# Two Helices on a Phosphatase Surface: Worked Problems in Binder Design

The target is a bacterial protein-tyrosine-phosphatase, an enzyme of the family that removes phosphate from tyrosine side chains. The binder is a 73-residue minibinder that lays two helices across it.

Target sequence: MAVTRVCFVCLGNICRSPTAEGVFRHLVEEAGLSGAFEIDSAGTAAYHAGESPDRRSAATARRRGVPLGGRARQFVREDFGRFDHVLAMDRANLEALRRLAPSEKARAKVRLLRDHDPRAPAEAEVPDPYYGGPDGFDDVFDICMAACRGLLDELRGR

Starting binder sequence: SITLNAIIDAYKAFVRHEAQFEKRLAELIHRYVKEGDPEALDEIKELLEFHRDEFEKQMKWLVQLVEKYIAEQ

Backbone model:
């Protein structure tokens, strides 16, 4: 069975993309599909490289039963050869990834995460919770859950 | 290889974060001054400390991008 490789990308790889990664991994595990997916996250910027997920994101996800892990890293040009789907959190992420892509084939792998949420408006984004209050992290978690459910349904052929 | 667009993108990300910081700070100041919420003062302190650390990281990264661009010319 072929493995589908998915990478979630935001700016710093400490809030939004680790949450999306954790949520998607959780949904894949619940569906009994862990062997069918390789799941990662990265950032368009490097200045948080090596850091754990933001404590606020991690606490929110943990309270929801979805522990977050991994270390922040920058998405690099070579990653386009590793992944089948590259999911951007917002349009700034999308544009940066598309500029980095070495070919039209690679550029075509990049989509907004929320484009996979059938209930979201067109071109909806995952808002950056970084400077906001605690409600922003719950909002990001809920958005990631809805979008990742839609993503999984699409990738498994539903 | 570093392009000028990569530097511009990094600068735009910094500008968006500064706008978010200003908005949040204004909200907390309003809660303290107008609503009398004493917890807002502790939140302001935490926000300022958080922002200081983030600003330093982002500036270092921007400087590194510019230095790399110059070196590649």
């Amino acid at each position: 069975m072929a493995v589908t490789r998915v990478c979630f990308v935001c700016l710093g790889n400490i809030c939004r993309s680790p949450t999306a990664e954790g949520v998607f991994r959780h949904l894949v595990e619940e569906a009994g599909l862990s062997g069918a997916f390789e799941i990662d996250s990265a950032g368009t910027a490097a200045y948080h490289a090596g850091e754990s997920p933001d404590r606020r994101s991690a606490a929110t996800a943990r309270r929801r039963g979805v522990p977050l892990g991994g270390r922040a890293r920058q998405f690099v040009r070579e990653d386009f050869g590793r992944f089948d789907h590259v999911l951007a959190m917002d349009r700034a992420n999308l544009e940066a990834l598309r500029r980095l892509a070495p070919s039209e084939k690679a550029r075509a792998k990049v989509r907004l995460l929320r484009d996979h949420d059938p209930r979201a408006p067109a071109e909806a984004e995952v808002p950056d919770p970084y400077y906001g209050g605690p409600d922003g992290f719950d909002d990001v978690f809920d958005i990631c859950m809805a979008a990742c459910r839609g993503l999984l349904d699409e990738l498994r052929g539903r | 290889s570093i392009t000028l667009n990569a530097i511009i993108d990094a600068y735009k990300a910094f500008v968006r974060h500064e706008a978010q910081f200003e908005k949040r700070l204004a909200e907390l100041i309003h809660r303290y001054v107008k609503e009398g919420d004493p917890e807002a003062l502790d939140e302001i302190k935490e926000l300022l400390e958080f922002h200081r650390d983030e600003f330093e990281k982002q500036m270092k990264w921007l400087v590194q991008l510019v230095e790399k661009y110059i070196a590649e010319q």

The chemical problem is a mixed surface. Three tyrosines (Y47, Y130, Y131) offer broad aromatic faces that also carry polar hydroxyls. Around them lie acids (E51, D128), bases (R56, R77, R99) and small nonpolar residues (L11, A45, A46). A binder must cover the rings without stranding the charges. At the start, helix 1 pairs D9 with the target's R99 and sets H17, Q20, F21 and R24 against Y131. Helix 2 places F50 and E54 near Y130, K57 beside E51, and W61 over A45 and Y47.

Both the structures and the shifts in binding described here are computed; none has been measured. Each mutant is compared with the baseline, the best design so far, and every edit is to the binder.

1. H17, midway along helix 1, hydrogen-bonds to the target's D128 and packs on Y131. What does H17N do? Predicted affinity is higher, and the mutant becomes the baseline. N17 gives up both contacts and hydrogen-bonds to Y47 instead, while neighbouring Q20 now hydrogen-bonds to D128. E54 loses its hydrogen bond to Y47. Perhaps the smaller side chain leaves Q20 room to reach the acid.

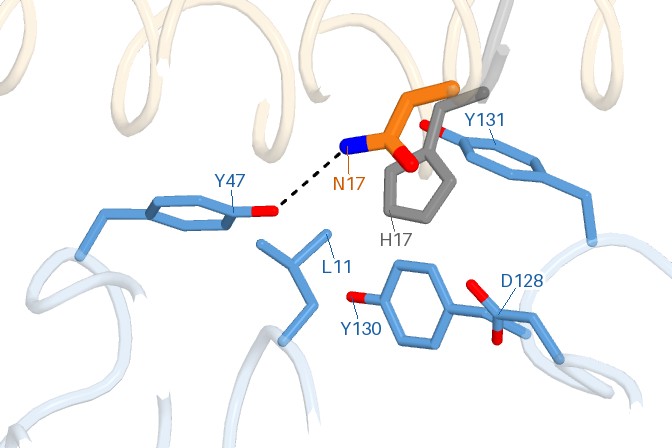
H17N in close-up, with the old side chain gray, the new one orange and the target's L11, Y47, D128, Y130 and Y131 blue. The close-ups each come from a single predicted structure, whose polar contacts are dashed; the text goes by what most predictions agree on, which may be fewer bonds.

2. Suppose two positions facing Y131 change together, Q20R on helix 1 and L47W on helix 2. Does the pair help? The mutant is predicted to bind worse, so the baseline stands. R20 still packs on D128 and Y131 but loses the hydrogen bond to D128, and W47 packs on Y131 as L47 did. Nearby, R24 and H51 lose their contacts with Y131. The bulk of tryptophan may crowd them, though the pair cannot show which edit is at fault.

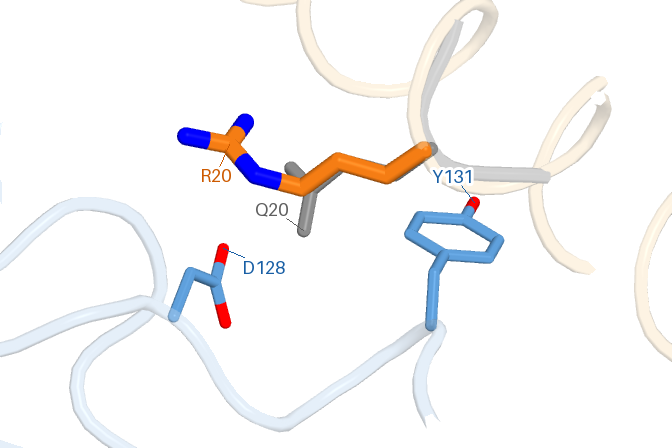
Q20R in close-up, with the target's D128 and Y131.

3. W61, on helix 2, packs on the target's A45, A46 and Y47. Can a smaller aromatic with a hydroxyl, W61Y, take its place? On this baseline the edit is predicted to be deleterious, and it is not kept. Y61 keeps all three packing contacts and adds hydrogen bonds to Q74 and to the backbone of A46. D9 loses its packing on A96, but the contacts as a whole do not explain the result.

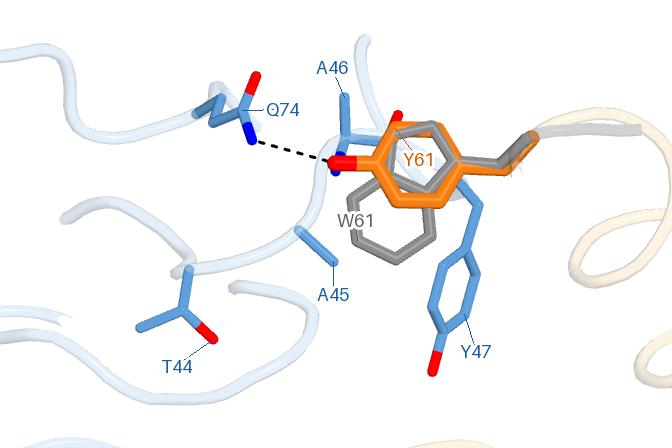
W61Y in close-up, with the target's T44, A45, A46, Y47 and Q74.

4. What if W61Y is joined by N17Q, which lengthens the side chain at 17 but keeps its amide? Predicted affinity is lower, and the baseline is unchanged. Q17 reaches more of the target, packing on L11 and Y131 and hydrogen-bonding to both Y47 and D128. Q20, however, loses its hydrogen bond to D128 and its packing on Y131. The longer Q17 may be competing with Q20 for the same ground. Since W61Y was also unfavourable alone, the share due to N17Q is unknown.

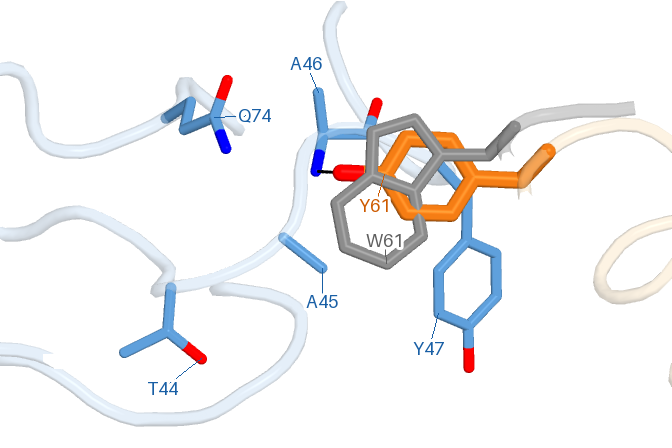
W61Y in close-up, from the mutant that also carries N17Q, with the target's T44, A45, A46, Y47 and Q74.

5. F50, on helix 2, packs on the target's Y130 and Y131. What follows from replacing the ring with a small amide, F50N? This mutant is predicted to bind better, and it becomes the baseline. N50 packs only on Y130, to which its backbone also hydrogen-bonds. E54 regains its hydrogen bond to Y47, while Q20 loses its contacts with D128. A polar side chain may simply suit this spot, among tyrosine hydroxyls and near R56, better than a greasy ring.

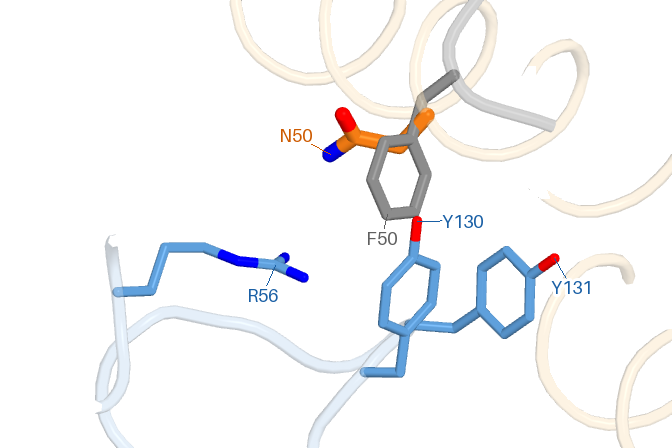
F50N in close-up, with the target's R56, Y130 and Y131.

6. I2, near the start of helix 1, has no lasting contact with the target. Does I2E, which puts an acid within reach of the basic R77, change matters? The edit is predicted to be neutral, and the baseline stays. E2 does form a salt bridge with R77. Its gain may be offset by the cost of pulling two charged groups out of water.

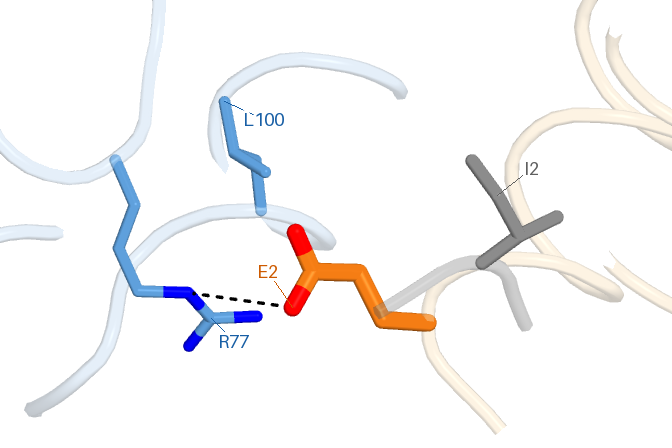
I2E in close-up, the old binder laid onto the new pose, with the target's R77 and L100.

7. Q20R and W61Y have each appeared before, but not together, nor alongside N50. How does the pair fare now? Predicted affinity is higher, and both edits are carried forward. R20 packs on the target's D128 and Y131 and forms a salt bridge with D128, where Q20 had only packed on Y131. Y61 keeps the packing of W61 and adds a hydrogen bond to Q74. The backbone hydrogen bond from N50 to Y130 disappears. The new pairing of opposite charges is a plausible contributor, but neither edit was tried alone on this baseline, so the credit stays shared.

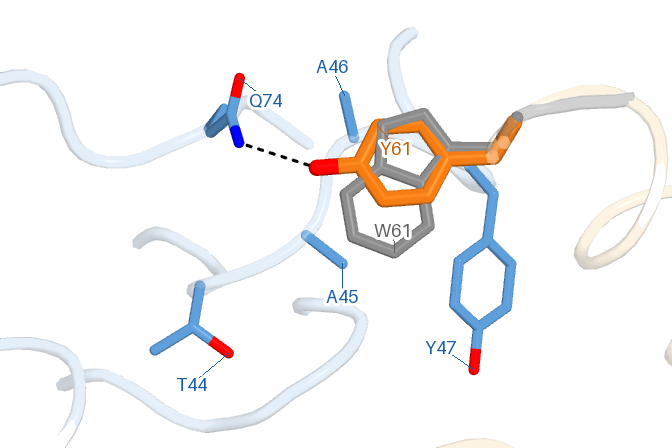
W61Y in close-up, from the mutant that also carries Q20R, with the target's T44, A45, A46, Y47 and Q74.

8. K57, on helix 2, packs on the target's Y47 and forms a salt bridge with E51. Could an aromatic do more here, as in K57Y? The mutant is predicted to bind far worse, and the baseline holds. Y57 touches Y47, H48 and E51 and hydrogen-bonds to E51, so it has more neighbours but no positive charge. Losing that charge beside an acid is the likeliest reason. N17 also loses its hydrogen bond to Y47, and N5 its packing on R99.

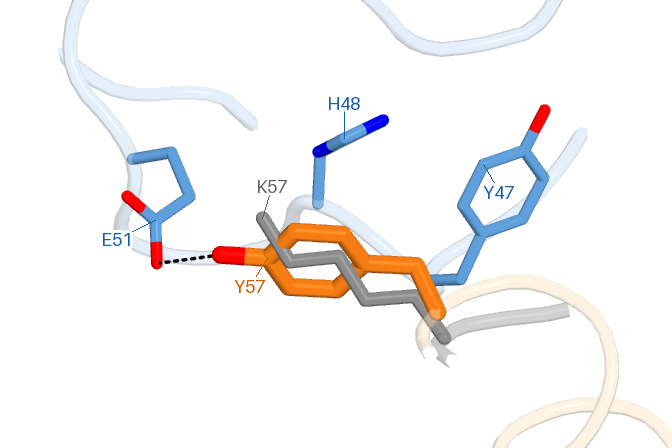
K57Y in close-up, with the target's Y47, H48 and E51.

9. F21 packs on the target's Y131 from helix 1, while E54, on helix 2, hydrogen-bonds to Y47 and H48. What happens when both become methionine, F21M with E54M? The pair is predicted to be deleterious and is dropped. M21 still packs on Y131. M54 packs on H48, Y130 and Y131 but cannot replace the hydrogen bonds of E54, which may account for part of the loss. The two effects remain unseparated.

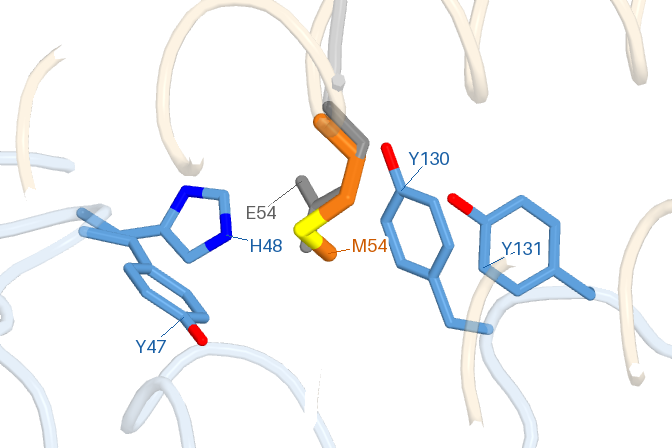
E54M in close-up, from the mutant that also carries F21M, with the target's Y47, H48, Y130 and Y131.

10. At the far end of helix 1, K34 has no lasting contact with the target. Does reversing its charge, K34E, matter? Predicted affinity is essentially unchanged, and the baseline stays. E34 makes no lasting contact either, which fits a position away from the interface.

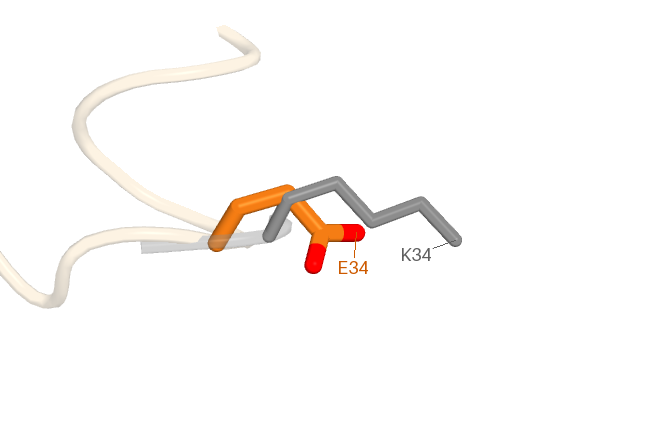
K34E in close-up, with no target residue near enough to be drawn.

11. Now two charges are reversed at once: R16E on helix 1, where R16 only grazes the target's A92, and E54R on helix 2. Is the exchange favourable? The mutant is predicted to bind worse, and the baseline remains. E16 grazes A92 just as R16 did. R54 gains a salt bridge with D128 but gives up the hydrogen bonds to Y47 and H48, and R20 loses its packing on Y131. Two arginines may now be crowding around one acid, though the pair leaves the blame open.

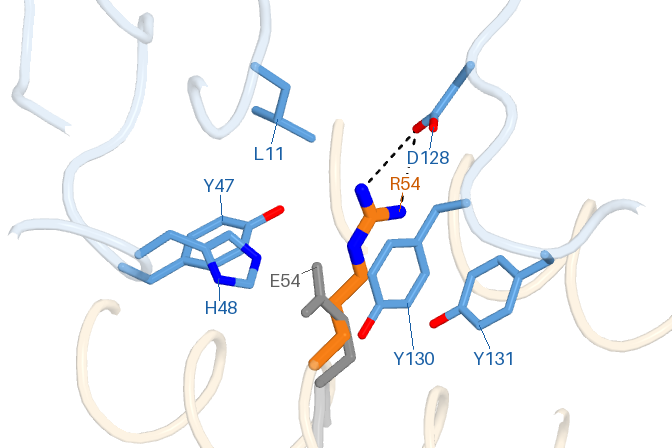
E54R in close-up, from the mutant that also carries R16E, with the target's L11, Y47, H48, D128, Y130 and Y131.

12. A13, on helix 1, packs on the target's L11. Would a larger nonpolar side chain, A13V, fill the space better? Predicted affinity is much lower, and the edit is rejected. V13 still packs on L11, but I2 loses R77, N5 loses R99, and N17 packs on Y131. The added bulk may push the helix slightly out of place.

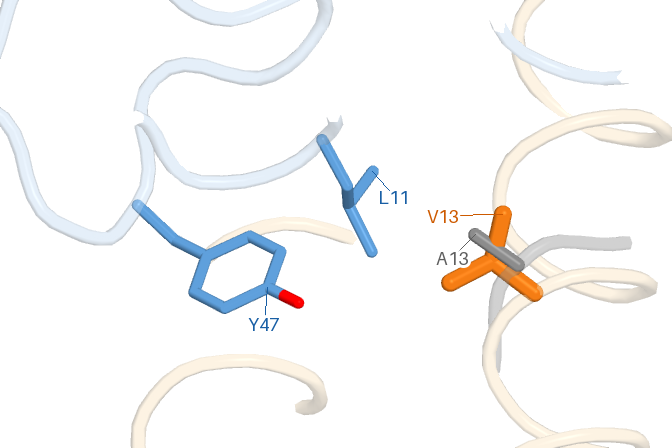
A13V in close-up, with the target's L11 and Y47.

13. K45, on helix 2, has no lasting contact with the target. What does K45H do? It is predicted to be neutral, so the baseline is kept. H45 makes no lasting contact either. I2 loses its packing on R77, apparently at little cost.

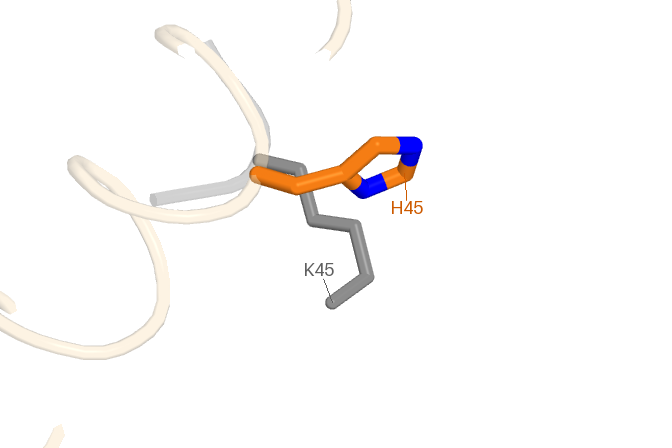
K45H in close-up, with no target residue near enough to be drawn.

14. L48, also on helix 2, is another residue without a lasting target contact. Does swapping its nonpolar side chain for an amide, L48N, alter binding? The mutant is predicted to bind about as well as the baseline, which stays. N48 also stays clear of the target, and I2 again loses R77.

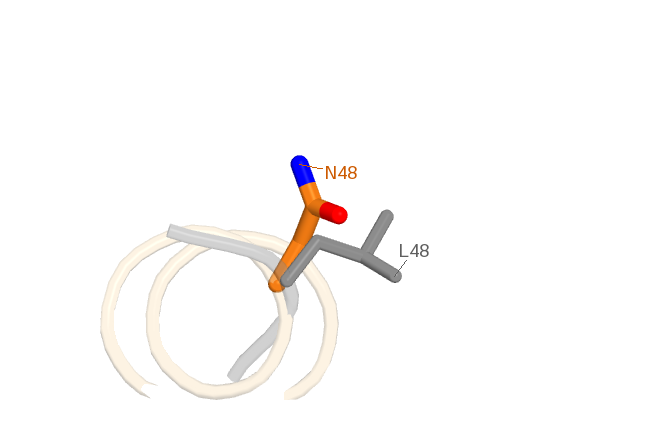
L48N in close-up, with no target residue near enough to be drawn.

15. A19 sits on helix 1 between contacting residues but makes no lasting contact itself. Can it accept a long, charged side chain, A19K? Predicted affinity barely moves, and the baseline is retained. K19 finds no lasting partner on the target, and no other contact changes.

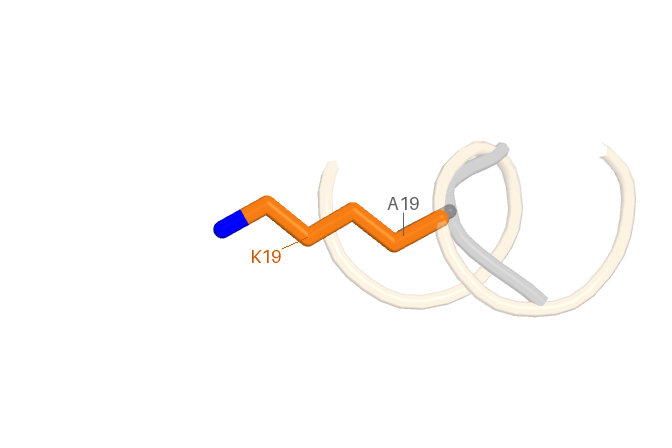
A19K in close-up, with no target residue near enough to be drawn.

16. What if two contact residues become branched and nonpolar together, F21V on helix 1 and K57I on helix 2? The pair is predicted to be strongly deleterious, and the baseline survives. V21 still packs on the target's Y131 and I57 on Y47, but the salt bridge to E51 is gone. N17 and E54 also lose their hydrogen bonds to Y47. The missing positive charge at 57 is a likely factor, while the smaller side chain at 21 may add to the harm.

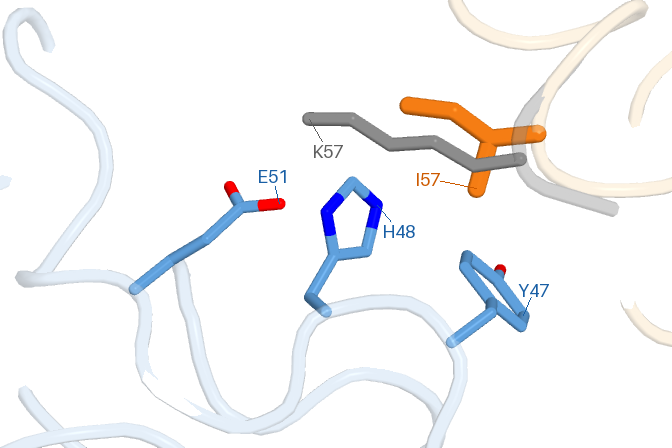
K57I in close-up, from the mutant that also carries F21V, with the target's Y47, H48 and E51.

17. V15, on helix 1, has no lasting contact with the target. Does the slightly larger V15I change anything? The edit is predicted to be neutral, and the baseline stands. I15 makes no lasting contact either, and the rest of the interface is unaltered.

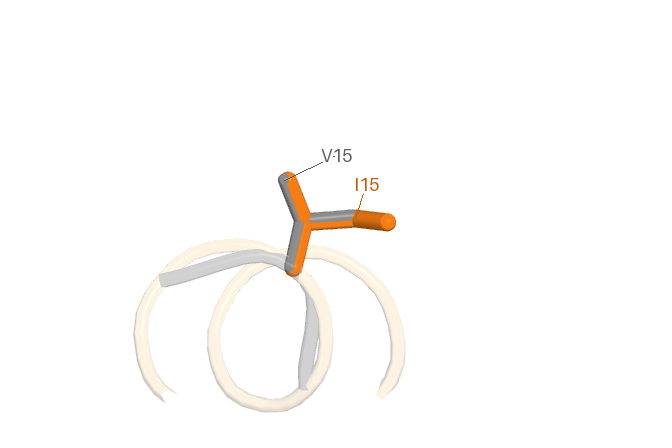
V15I in close-up, with no target residue near enough to be drawn.

18. N50 packs on the target's Y130, with the basic R56 close by. Does giving it a negative charge, N50D, help? Predicted affinity is about the same, and the baseline is not replaced. D50 forms a salt bridge with R56 but no longer packs on Y130. One contact may simply be paying for the other.

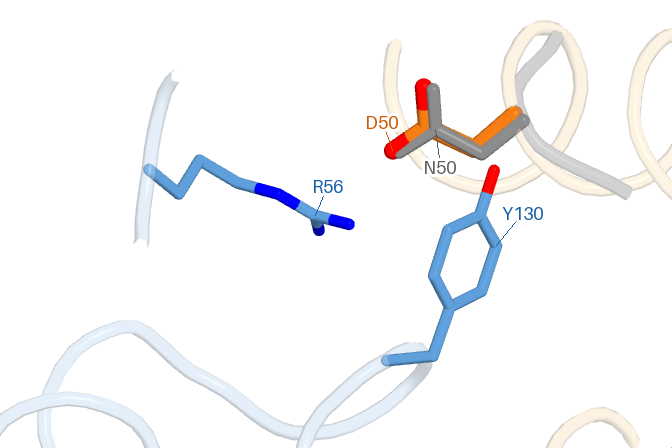
N50D in close-up, with the target's R56 and Y130.

The best design is therefore the mutant from problem 7, which carries H17N, Q20R, F50N and W61Y. It is predicted to bind far better than the starting binder.

Final binder sequence: SITLNAIIDAYKAFVRNEARFEKRLAELIHRYVKEGDPEALDEIKELLENHRDEFEKQMKYLVQLVEKYIAEQ

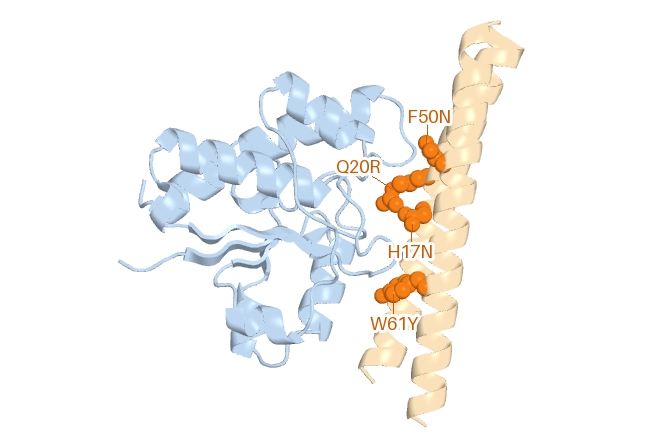
The whole final complex, target pale blue and binder pale orange, with the side chains that differ from the start shown as orange spheres.

What does this target want from a binder? The predictions favor keeping a positive charge at 57, beside the target's E51: both mutants without it fare much worse, though one also changes F21. They favor a small residue at 13, against L11, where valine is costly. At 17, asparagine is preferred to histidine, while glutamine was tested only alongside W61Y.

At 50, a small polar side chain serves better than phenylalanine, and asparagine and aspartate are about equal. Glutamate at 54, hydrogen-bonded to Y47 and H48, looks worth keeping, as does phenylalanine at 21 against Y131, but their replacements were tested only in pairs. Arginine at 20 can pair with D128, and tyrosine at 61 can cover A45, A46 and Y47. Their benefit appears only when they come together, after F50N; W61Y alone was unfavourable earlier. Leucine at 47 is the safer choice, since tryptophan was tried only in a losing pair. The salt bridge from D9 to R99 persists in the final design, though no edit tested it.

Positions 15, 19, 34, 45 and 48 tolerate the changes tried and offer little predicted gain. The main things to avoid are removing the charge at 57, adding bulk at 13, and assuming that a new contact means stronger binding: E2 and D50 each gain a salt bridge with no predicted benefit.